Fitting an antibody to an XRE-family regulator

Our target was a transcriptional regulator of the XRE family, from Alphaproteobacteria. Its binding site spanned helices and adjoining loops, offering small hydrophobic side chains, exposed backbone and a positively charged patch.

Here is the target sequence: MVTAAQMRAARALIGLSQAELARRAGVSIPTIKRCESDSERTAVVAAETQDKIRAVLETEGVEFTNGNRPGVRLLRT

And here is the starting antibody Fv: VH: QITLKESGPTLVKPTQTLTLTCTVSGFSMTDYIFHWIRQPPGKALEWLGVIGQDGGTDYNAAFMSRLTITKDNSKNQVVLTMNNMDPVDTATYYCAREDFHSGLIDYWGQGTLVTVSS VL: DIQMTQSPSSLSASVGDRVTITCKASQDISYFLAWYQQKPGKAPKLLIYDASNRFTGVPDRFSGSGYGTDFTFTISSLQPEDIATYFCQQYFDDLLTFGQGTKLEIK

Backbone model:
Amino acid sequence: MVTAAQMRAARALIGLSQAELARRAGVSIPTIKRCESDSERTAVVAAETQDKIRAVLETEGVEFTNGNRPGVRLLRT
Amino acid sequence: QITLKESGPTLVKPTQTLTLTCTVSGFSMTDYIFHWIRQPPGKALEWLGVIGQDGGTDYNAAFMSRLTITKDNSKNQVVLTMNNMDPVDTATYYCAREDFHSGLIDYWGQGTLVTVSS
Amino acid sequence: DIQMTQSPSSLSASVGDRVTITCKASQDISYFLAWYQQKPGKAPKLLIYDASNRFTGVPDRFSGSGYGTDFTFTISSLQPEDIATYFCQQYFDDLLTFGQGTKLEIK
């Protein structure tokens, strides 16, 4: 599961606005804001929708890490 | 035809629990997010909370201690439960749907007036 | 909380008049603002979304404009069927908030 903090960091790493991420993922900007909220609001967004947003970020070269070392990084080279 | 209809008691005594049901038709409710919103007489609309496609909820902090929203996709129902009603909770209660792709609340129920008095 | 202040609270106008209603947000909400029409005893209807876009089936006499904190809703030529209460709503934040409404009457 990707946290709201990881979502914000991933988008920042690749320099996308919330509007641009929303457009690429086929979701509304409010949906992006819910996913990036530090509250329970991410639970309002269906898991399938969260996966679509993550897939866009991963296509841009973002890797999410979980477990004992949660984070985000770019896989450029 | 897309419809949302609120139903439940129109009169509730102070301290009682209110249960309202929003029955929907004309669309698959698994594709939408549902809001409960109320309007006290002569006042602005107040957002109460929302339930997502997978049943996750978010509530207005002013009401979260006494508010529960649930849904049953097989019955096409979204249910509001509000504990410990008080005369200040007298309002018209609405359910409304949100398309998560657009973020628009595009259809509302006509609302049901709930009066709280002894 | 993002507070929405709507003015005027009520308005009387004649058929054919241009009607303007304003809504001010307590903080920058970009273009995330909607306008609704509500007739007595009826469900609210979405008219304008994203500050300026007409929802499907909405007559072109209804329009909206604005960005940031100051928003305007206009009826270019008032019709008898436009008697209603109009309110704005922001969806920039997950805590949705609404203007108090403007009751529109025909003189």

Residues are numbered sequentially along each chain. Every structure and every shift in binding came from computation, not experiment.

At the outset, the second heavy-chain binding loop covered target Val44 and Ala46, while the third lay against target Gly26 and Ser28. Acidic residues from both chains met target Arg34 and Arg41. Each candidate was built on and compared with the best design so far, which I'll call the parent sequence.

The first candidate combined heavy-chain p.Val50Ser and p.Asp54Thr. The valine had rested on target Val44, while the aspartate touched target Ala46 and hydrogen-bonded to the Ala47 backbone. It was a poorer predicted binder. No reliable pose emerged, so lost packing or hydrogen bonding is only an inference.

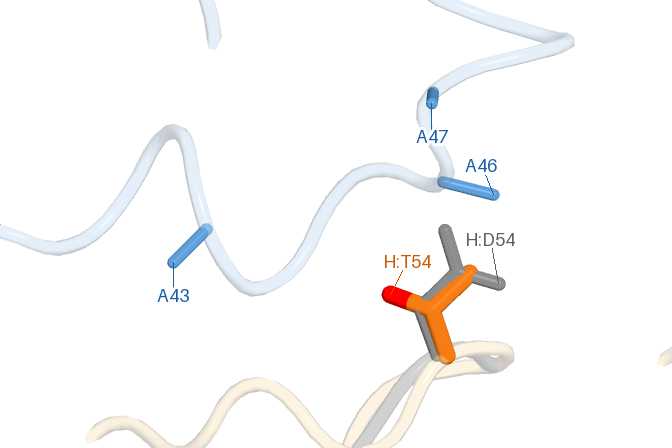
Heavy-chain p.Asp54Thr overlaid on the parent's pose, with the old side chain gray, the new one orange, and target Ala43, Ala46 and Ala47 blue. In every panel, a dashed line is a polar contact in that particular model; the text follows the consensus of the predictions, so the two can differ.

Next came heavy-chain p.Gln53Tyr with light-chain p.Asp94Ser. The glutamine had touched target Ala46, and the aspartate had formed salt bridges with target Arg34 and Arg41. By the model, binding became less likely. The new contacts were uncertain, but removing a charge beside arginines was a plausible cost.

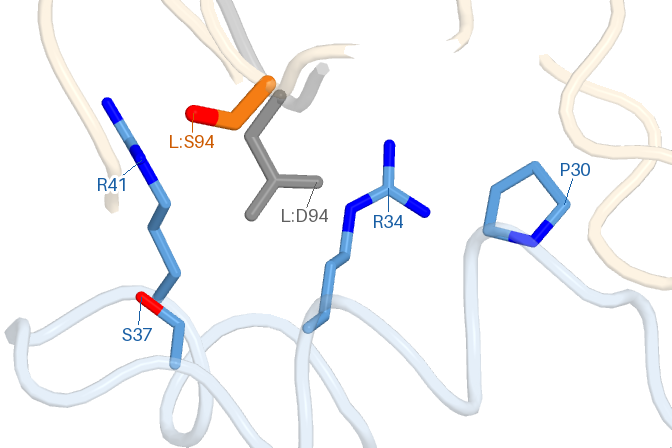
Light-chain p.Asp94Ser, overlaid near target Arg34 and Arg41.

Heavy-chain p.Asp54Leu and p.Gly56Phe replaced the aspartate bonded to target Ala47 and a glycine that grazed target Ala43 and Val44. This candidate was less likely to bind, by the model, and could not be placed confidently. Leucine's side chain cannot hydrogen-bond, and phenylalanine may have crowded the loop.

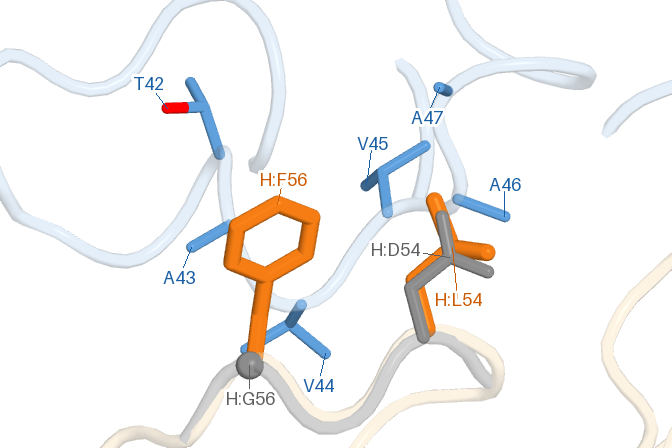
Heavy-chain p.Asp54Leu and p.Gly56Phe, overlaid along target Thr42 through Ala47.

Heavy-chain p.His101Gly removed a histidine whose side chain bonded to the backbone of target Gly26, and whose backbone paired with that of target Ser28. The result was a poorer predicted binder, with no dependable pose. Glycine probably sacrificed the side-chain bond and loosened the loop.

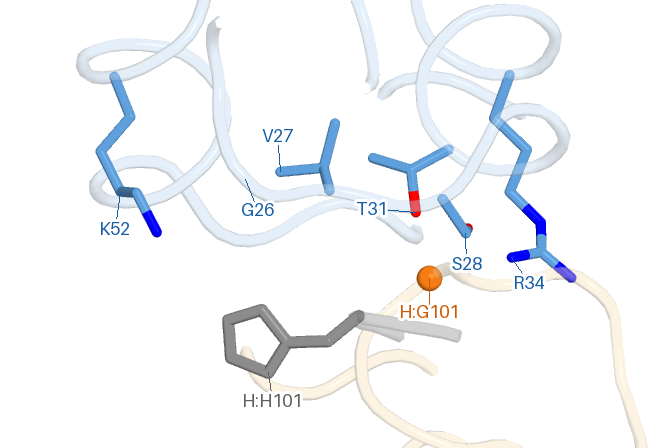
Heavy-chain p.His101Gly, overlaid near target Gly26, Val27 and Ser28.

Heavy-chain p.Ile33Ala came with light-chain p.Phe92Trp, changing residues that lay against target Val44 and Lys33, respectively. The model found this pair less likely to bind and left its placement unresolved. Alanine may have covered too little, or tryptophan demanded too much room.

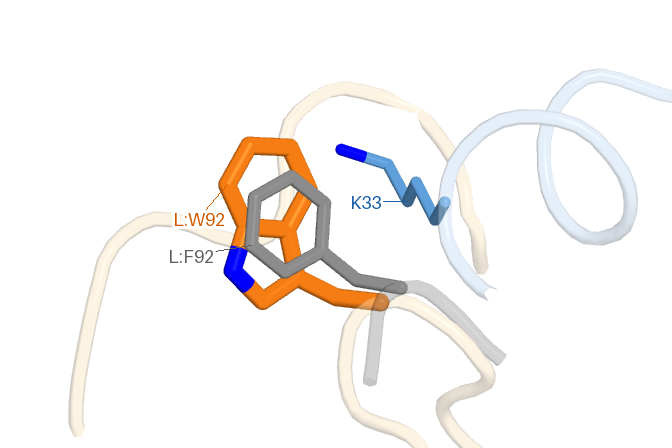
Light-chain p.Phe92Trp, overlaid beside target Lys33.

Heavy-chain p.Gly52Ile added a branched side chain where glycine had just brushed target Val44. That made a poorer predicted binder. Without a trustworthy pose, we can only suspect that there was too little space.

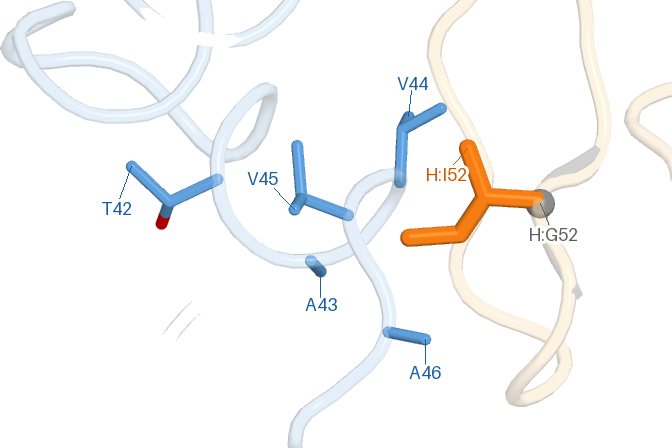
Heavy-chain p.Gly52Ile, overlaid along target Thr42 through Ala46.

Heavy-chain p.Gln53Phe changed only the glutamine resting on target Ala46. Binding was less likely, by the model, and the geometry was unsettled. An aromatic ring may have been too bulky there, which would also fit the earlier tyrosine candidate.

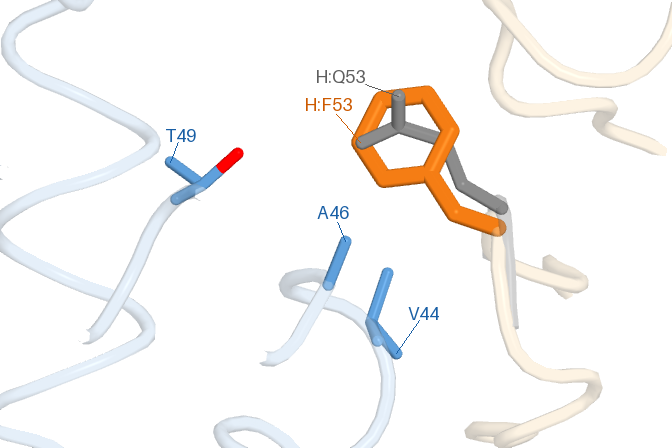
Heavy-chain p.Gln53Phe, overlaid near target Val44, Ala46 and Thr49.

Another candidate joined heavy-chain p.Val50Leu to light-chain p.Tyr31Lys. The valine had packed against target Val44, and the tyrosine had skimmed target Ile29. It proved a poorer predicted binder and lacked a clear pose. Leucine may have fitted badly, or lysine may have been unwelcome near an already positive surface.

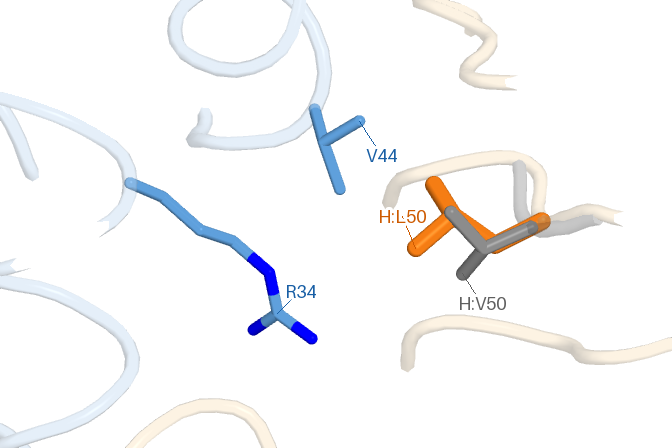
Heavy-chain p.Val50Leu, overlaid near target Arg34 and Val44.

Then came heavy-chain p.Phe100Tyr and p.Ser102Ala. The phenylalanine had leaned on target Thr49 and used its backbone to bond with target Ser28 and Thr31, while the serine scarcely reached that same Ser28. By the model, this candidate was less likely to bind. Its contacts were unresolved, and either the added hydroxyl or the deleted one could have mattered.

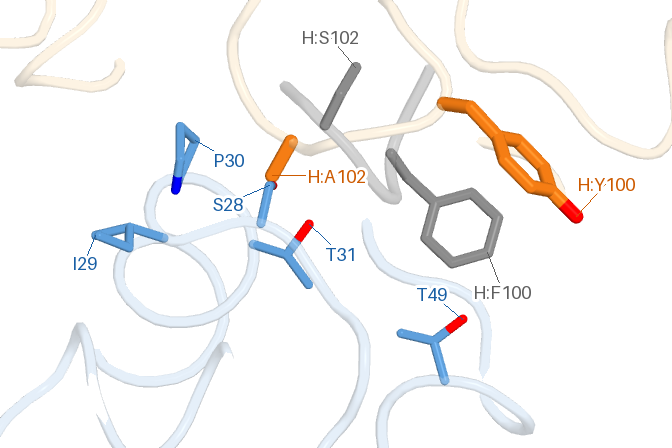
Heavy-chain p.Phe100Tyr and p.Ser102Ala, overlaid near target Ser28, Thr31 and Thr49.

Heavy-chain p.Gln53Asp put a shorter, charged residue in place of the glutamine on target Ala46. A poorer predicted binder resulted, with no secure placement. Since both rings and an acid fared badly, this position seemed to suit a neutral, flexible side chain.

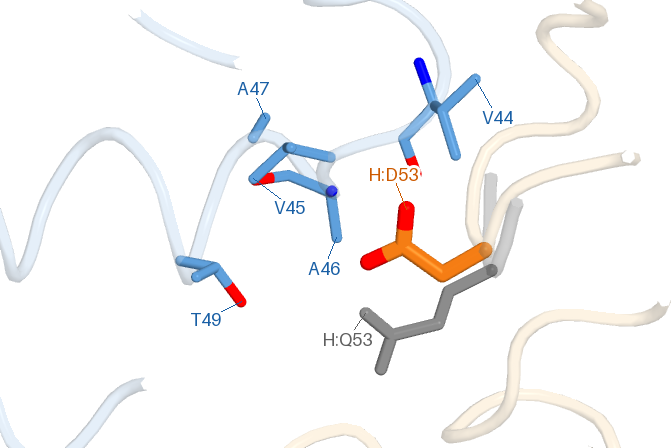
Heavy-chain p.Gln53Asp, overlaid near target Val44, Ala46 and Ala47.

Light-chain p.Asp94Glu lengthened the acid that bridged to target Arg34 and Arg41. This was a better predicted binder and became the parent sequence. Glutamate packed against both arginines but kept a salt bridge only to Arg41, and light-chain Asp93 lost its own bridge to that residue. Extra reach may have helped, though the contacts did not explain the gain.

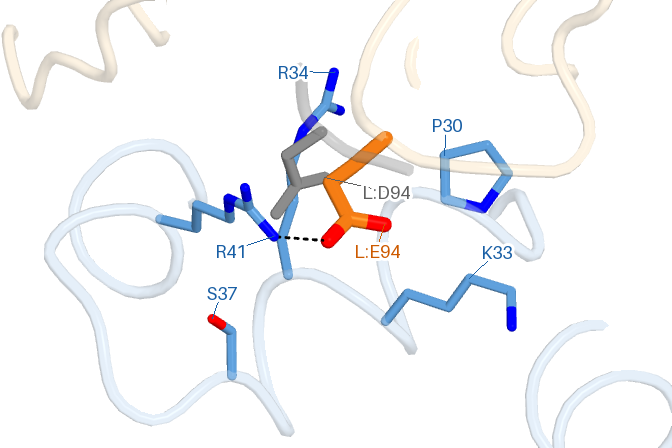
Light-chain p.Asp94Glu beside target Lys33, Arg34 and Arg41.

Heavy-chain p.Phe100Leu arrived with light-chain p.Phe92Tyr and p.Leu95Pro. In this parent, heavy-chain Phe100 touched target Val27 and Thr49 and retained its backbone bonds. Light-chain Phe92 lay on target Lys33, and light-chain Leu95 had no consistent contact. The combination was more likely to bind, by the model, and all three substitutions were kept.

Heavy-chain Leu100 preserved the backbone bonding to target Ser28 but lost the packing and the bond to target Thr31. Light-chain Tyr92 stayed on target Lys33, now joined by light-chain Phe32. Light-chain Pro95 grazed target Arg41, to which light-chain Asp93 regained its bridge. Meanwhile, heavy-chain His101 lost its backbone pairing with target Ser28, and heavy-chain Asp58 sat near the like-charged target Glu40. The light-chain gains perhaps outweighed these costs, but no single substitution can take the credit.

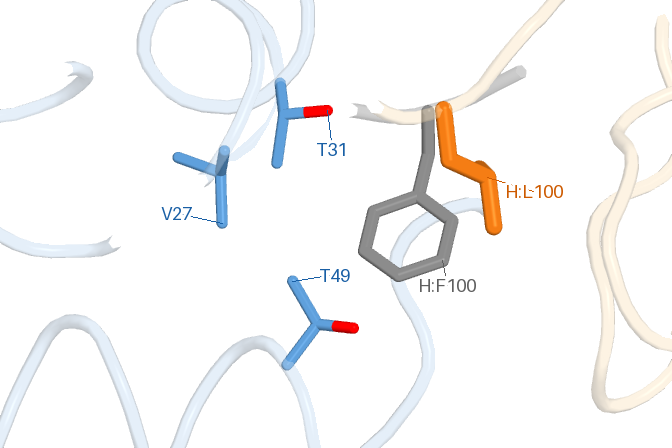
Heavy-chain p.Phe100Leu beside target Val27, Thr31 and Thr49.

Light-chain p.Tyr31Phe took the hydroxyl from a tyrosine in glancing contact with target Ile29. It gave a far poorer predicted binder, without a reliable pose. So faint a contact did not explain so large a drop, although the hydroxyl might have supported the antibody's own loops.

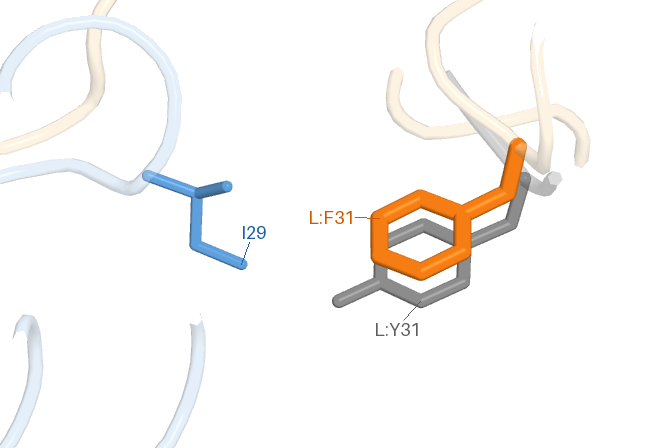
Light-chain p.Tyr31Phe beside target Ile29.

Heavy-chain p.Met29Leu altered a residue with no persistent target contact. The model judged it more likely to bind, and it entered the parent sequence. Leucine made no lasting contact either, so any benefit was presumably indirect, perhaps through packing beneath the loop.

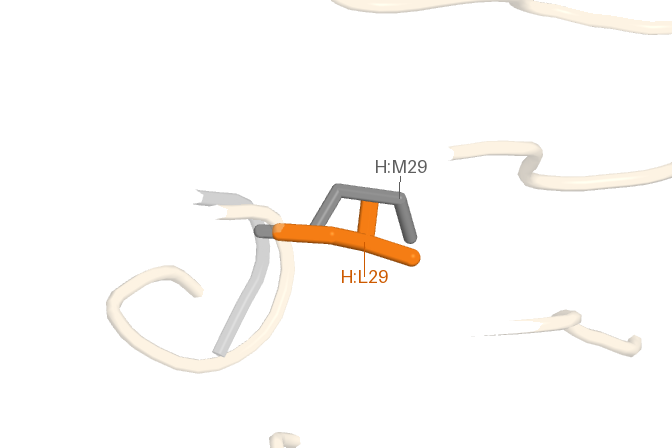
Heavy-chain p.Met29Leu, with no target residue close enough to show.

Heavy-chain p.Gly52Asp and p.Thr57Ala were combined with light-chain p.Glu94Asp. The glycine and threonine had brushed target Val44, the threonine also reaching target Glu40. The glutamate by now bridged to target Arg34 and bonded through its backbone to target Arg41. This candidate was far less likely to bind, by the model, and its placement was uncertain. Crowding at the glycine and shortening the acid would both fit earlier results, but their effects could not be separated.

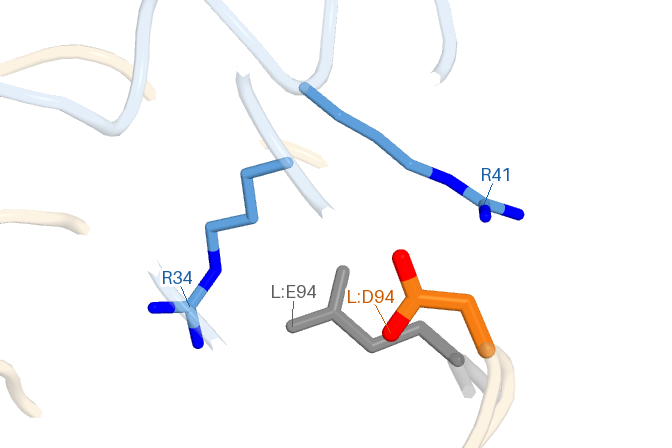
Light-chain p.Glu94Asp, overlaid near target Arg34 and Arg41.

Heavy-chain p.Glu98Tyr, p.His101Phe and p.Gly103Thr changed the third loop together. The glutamate had formed a salt bridge with target Arg34. In this parent the histidine only skimmed target Gly26 through Ser28, and the glycine grazed target Ser28 and Pro30. The outcome was a far poorer predicted binder with no convincing pose. Lost charge pairing and added bulk were both plausible causes.

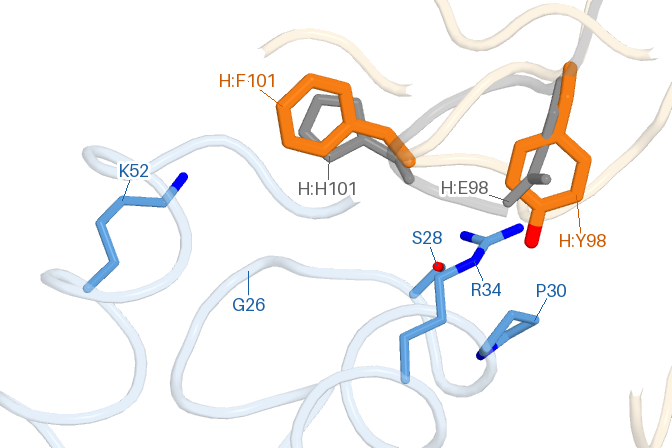
Heavy-chain p.His101Phe and p.Glu98Tyr, overlaid near target Gly26, Ser28 and Arg34.

Heavy-chain p.Asp58Leu was paired with light-chain p.Tyr91Ala. The aspartate had packed against target Arg41 and formed a salt bridge with it, while the tyrosine had no regular target contact. This was a better predicted binder, and both substitutions were retained. Leucine lay against target Glu40 and Arg41, and alanine made no steady contact. Nonpolar packing without an acid near target Glu40 may have repaid the lost bridge, though the alanine could have helped indirectly.

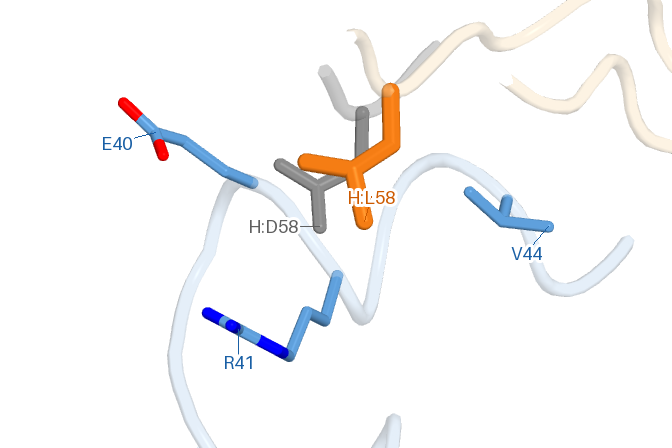
Heavy-chain p.Asp58Leu beside target Glu40, Arg41 and Val44.

That candidate was the best overall, with this sequence: VH: QITLKESGPTLVKPTQTLTLTCTVSGFSLTDYIFHWIRQPPGKALEWLGVIGQDGGTLYNAAFMSRLTITKDNSKNQVVLTMNNMDPVDTATYYCAREDLHSGLIDYWGQGTLVTVSS VL: DIQMTQSPSSLSASVGDRVTITCKASQDISYFLAWYQQKPGKAPKLLIYDASNRFTGVPDRFSGSGYGTDFTFTISSLQPEDIATYFCQQAYDEPLTFGQGTKLEIK

It carried heavy-chain p.Met29Leu, p.Asp58Leu and p.Phe100Leu, plus light-chain p.Tyr91Ala, p.Phe92Tyr, p.Asp94Glu and p.Leu95Pro. It was a far better predicted binder than the start, and its interface was modelled with moderate confidence.

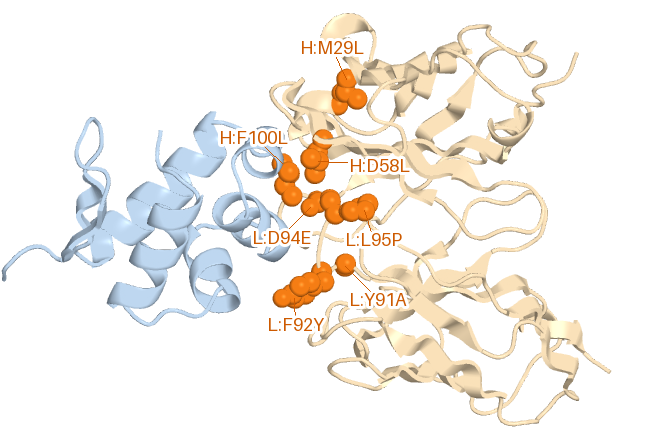
The whole final complex, with the target pale blue, the antibody pale orange and side chains that differ from the start as orange spheres.

So what did this target want? Around target Arg34 and Arg41, the predictions favored acids: heavy-chain Glu98 and light-chain Asp93 and Glu94, with glutamate preferred at that last position. Beside target Glu40, the favored design instead used nonpolar heavy-chain Leu58. It covered target Val44 with branched, hydrophobic heavy-chain Ile33 and Val50, and met target Ala46 and Ala47 with polar heavy-chain Gln53 and Asp54. The backbone of heavy-chain Leu100 bonded to target Ser28, and the side chain of heavy-chain His101 to target Gly26. Aromatic light-chain Phe32 and Tyr92 together covered target Ile29 and Lys33.

The predictions argued against enlarging heavy-chain Gly52, putting a ring or an acid at heavy-chain Gln53, stripping the side chain from heavy-chain His101, and especially removing the hydroxyl of light-chain Tyr31. More tentatively, since those substitutions never came alone, they also discouraged giving up the charge of heavy-chain Glu98 or light-chain Glu94.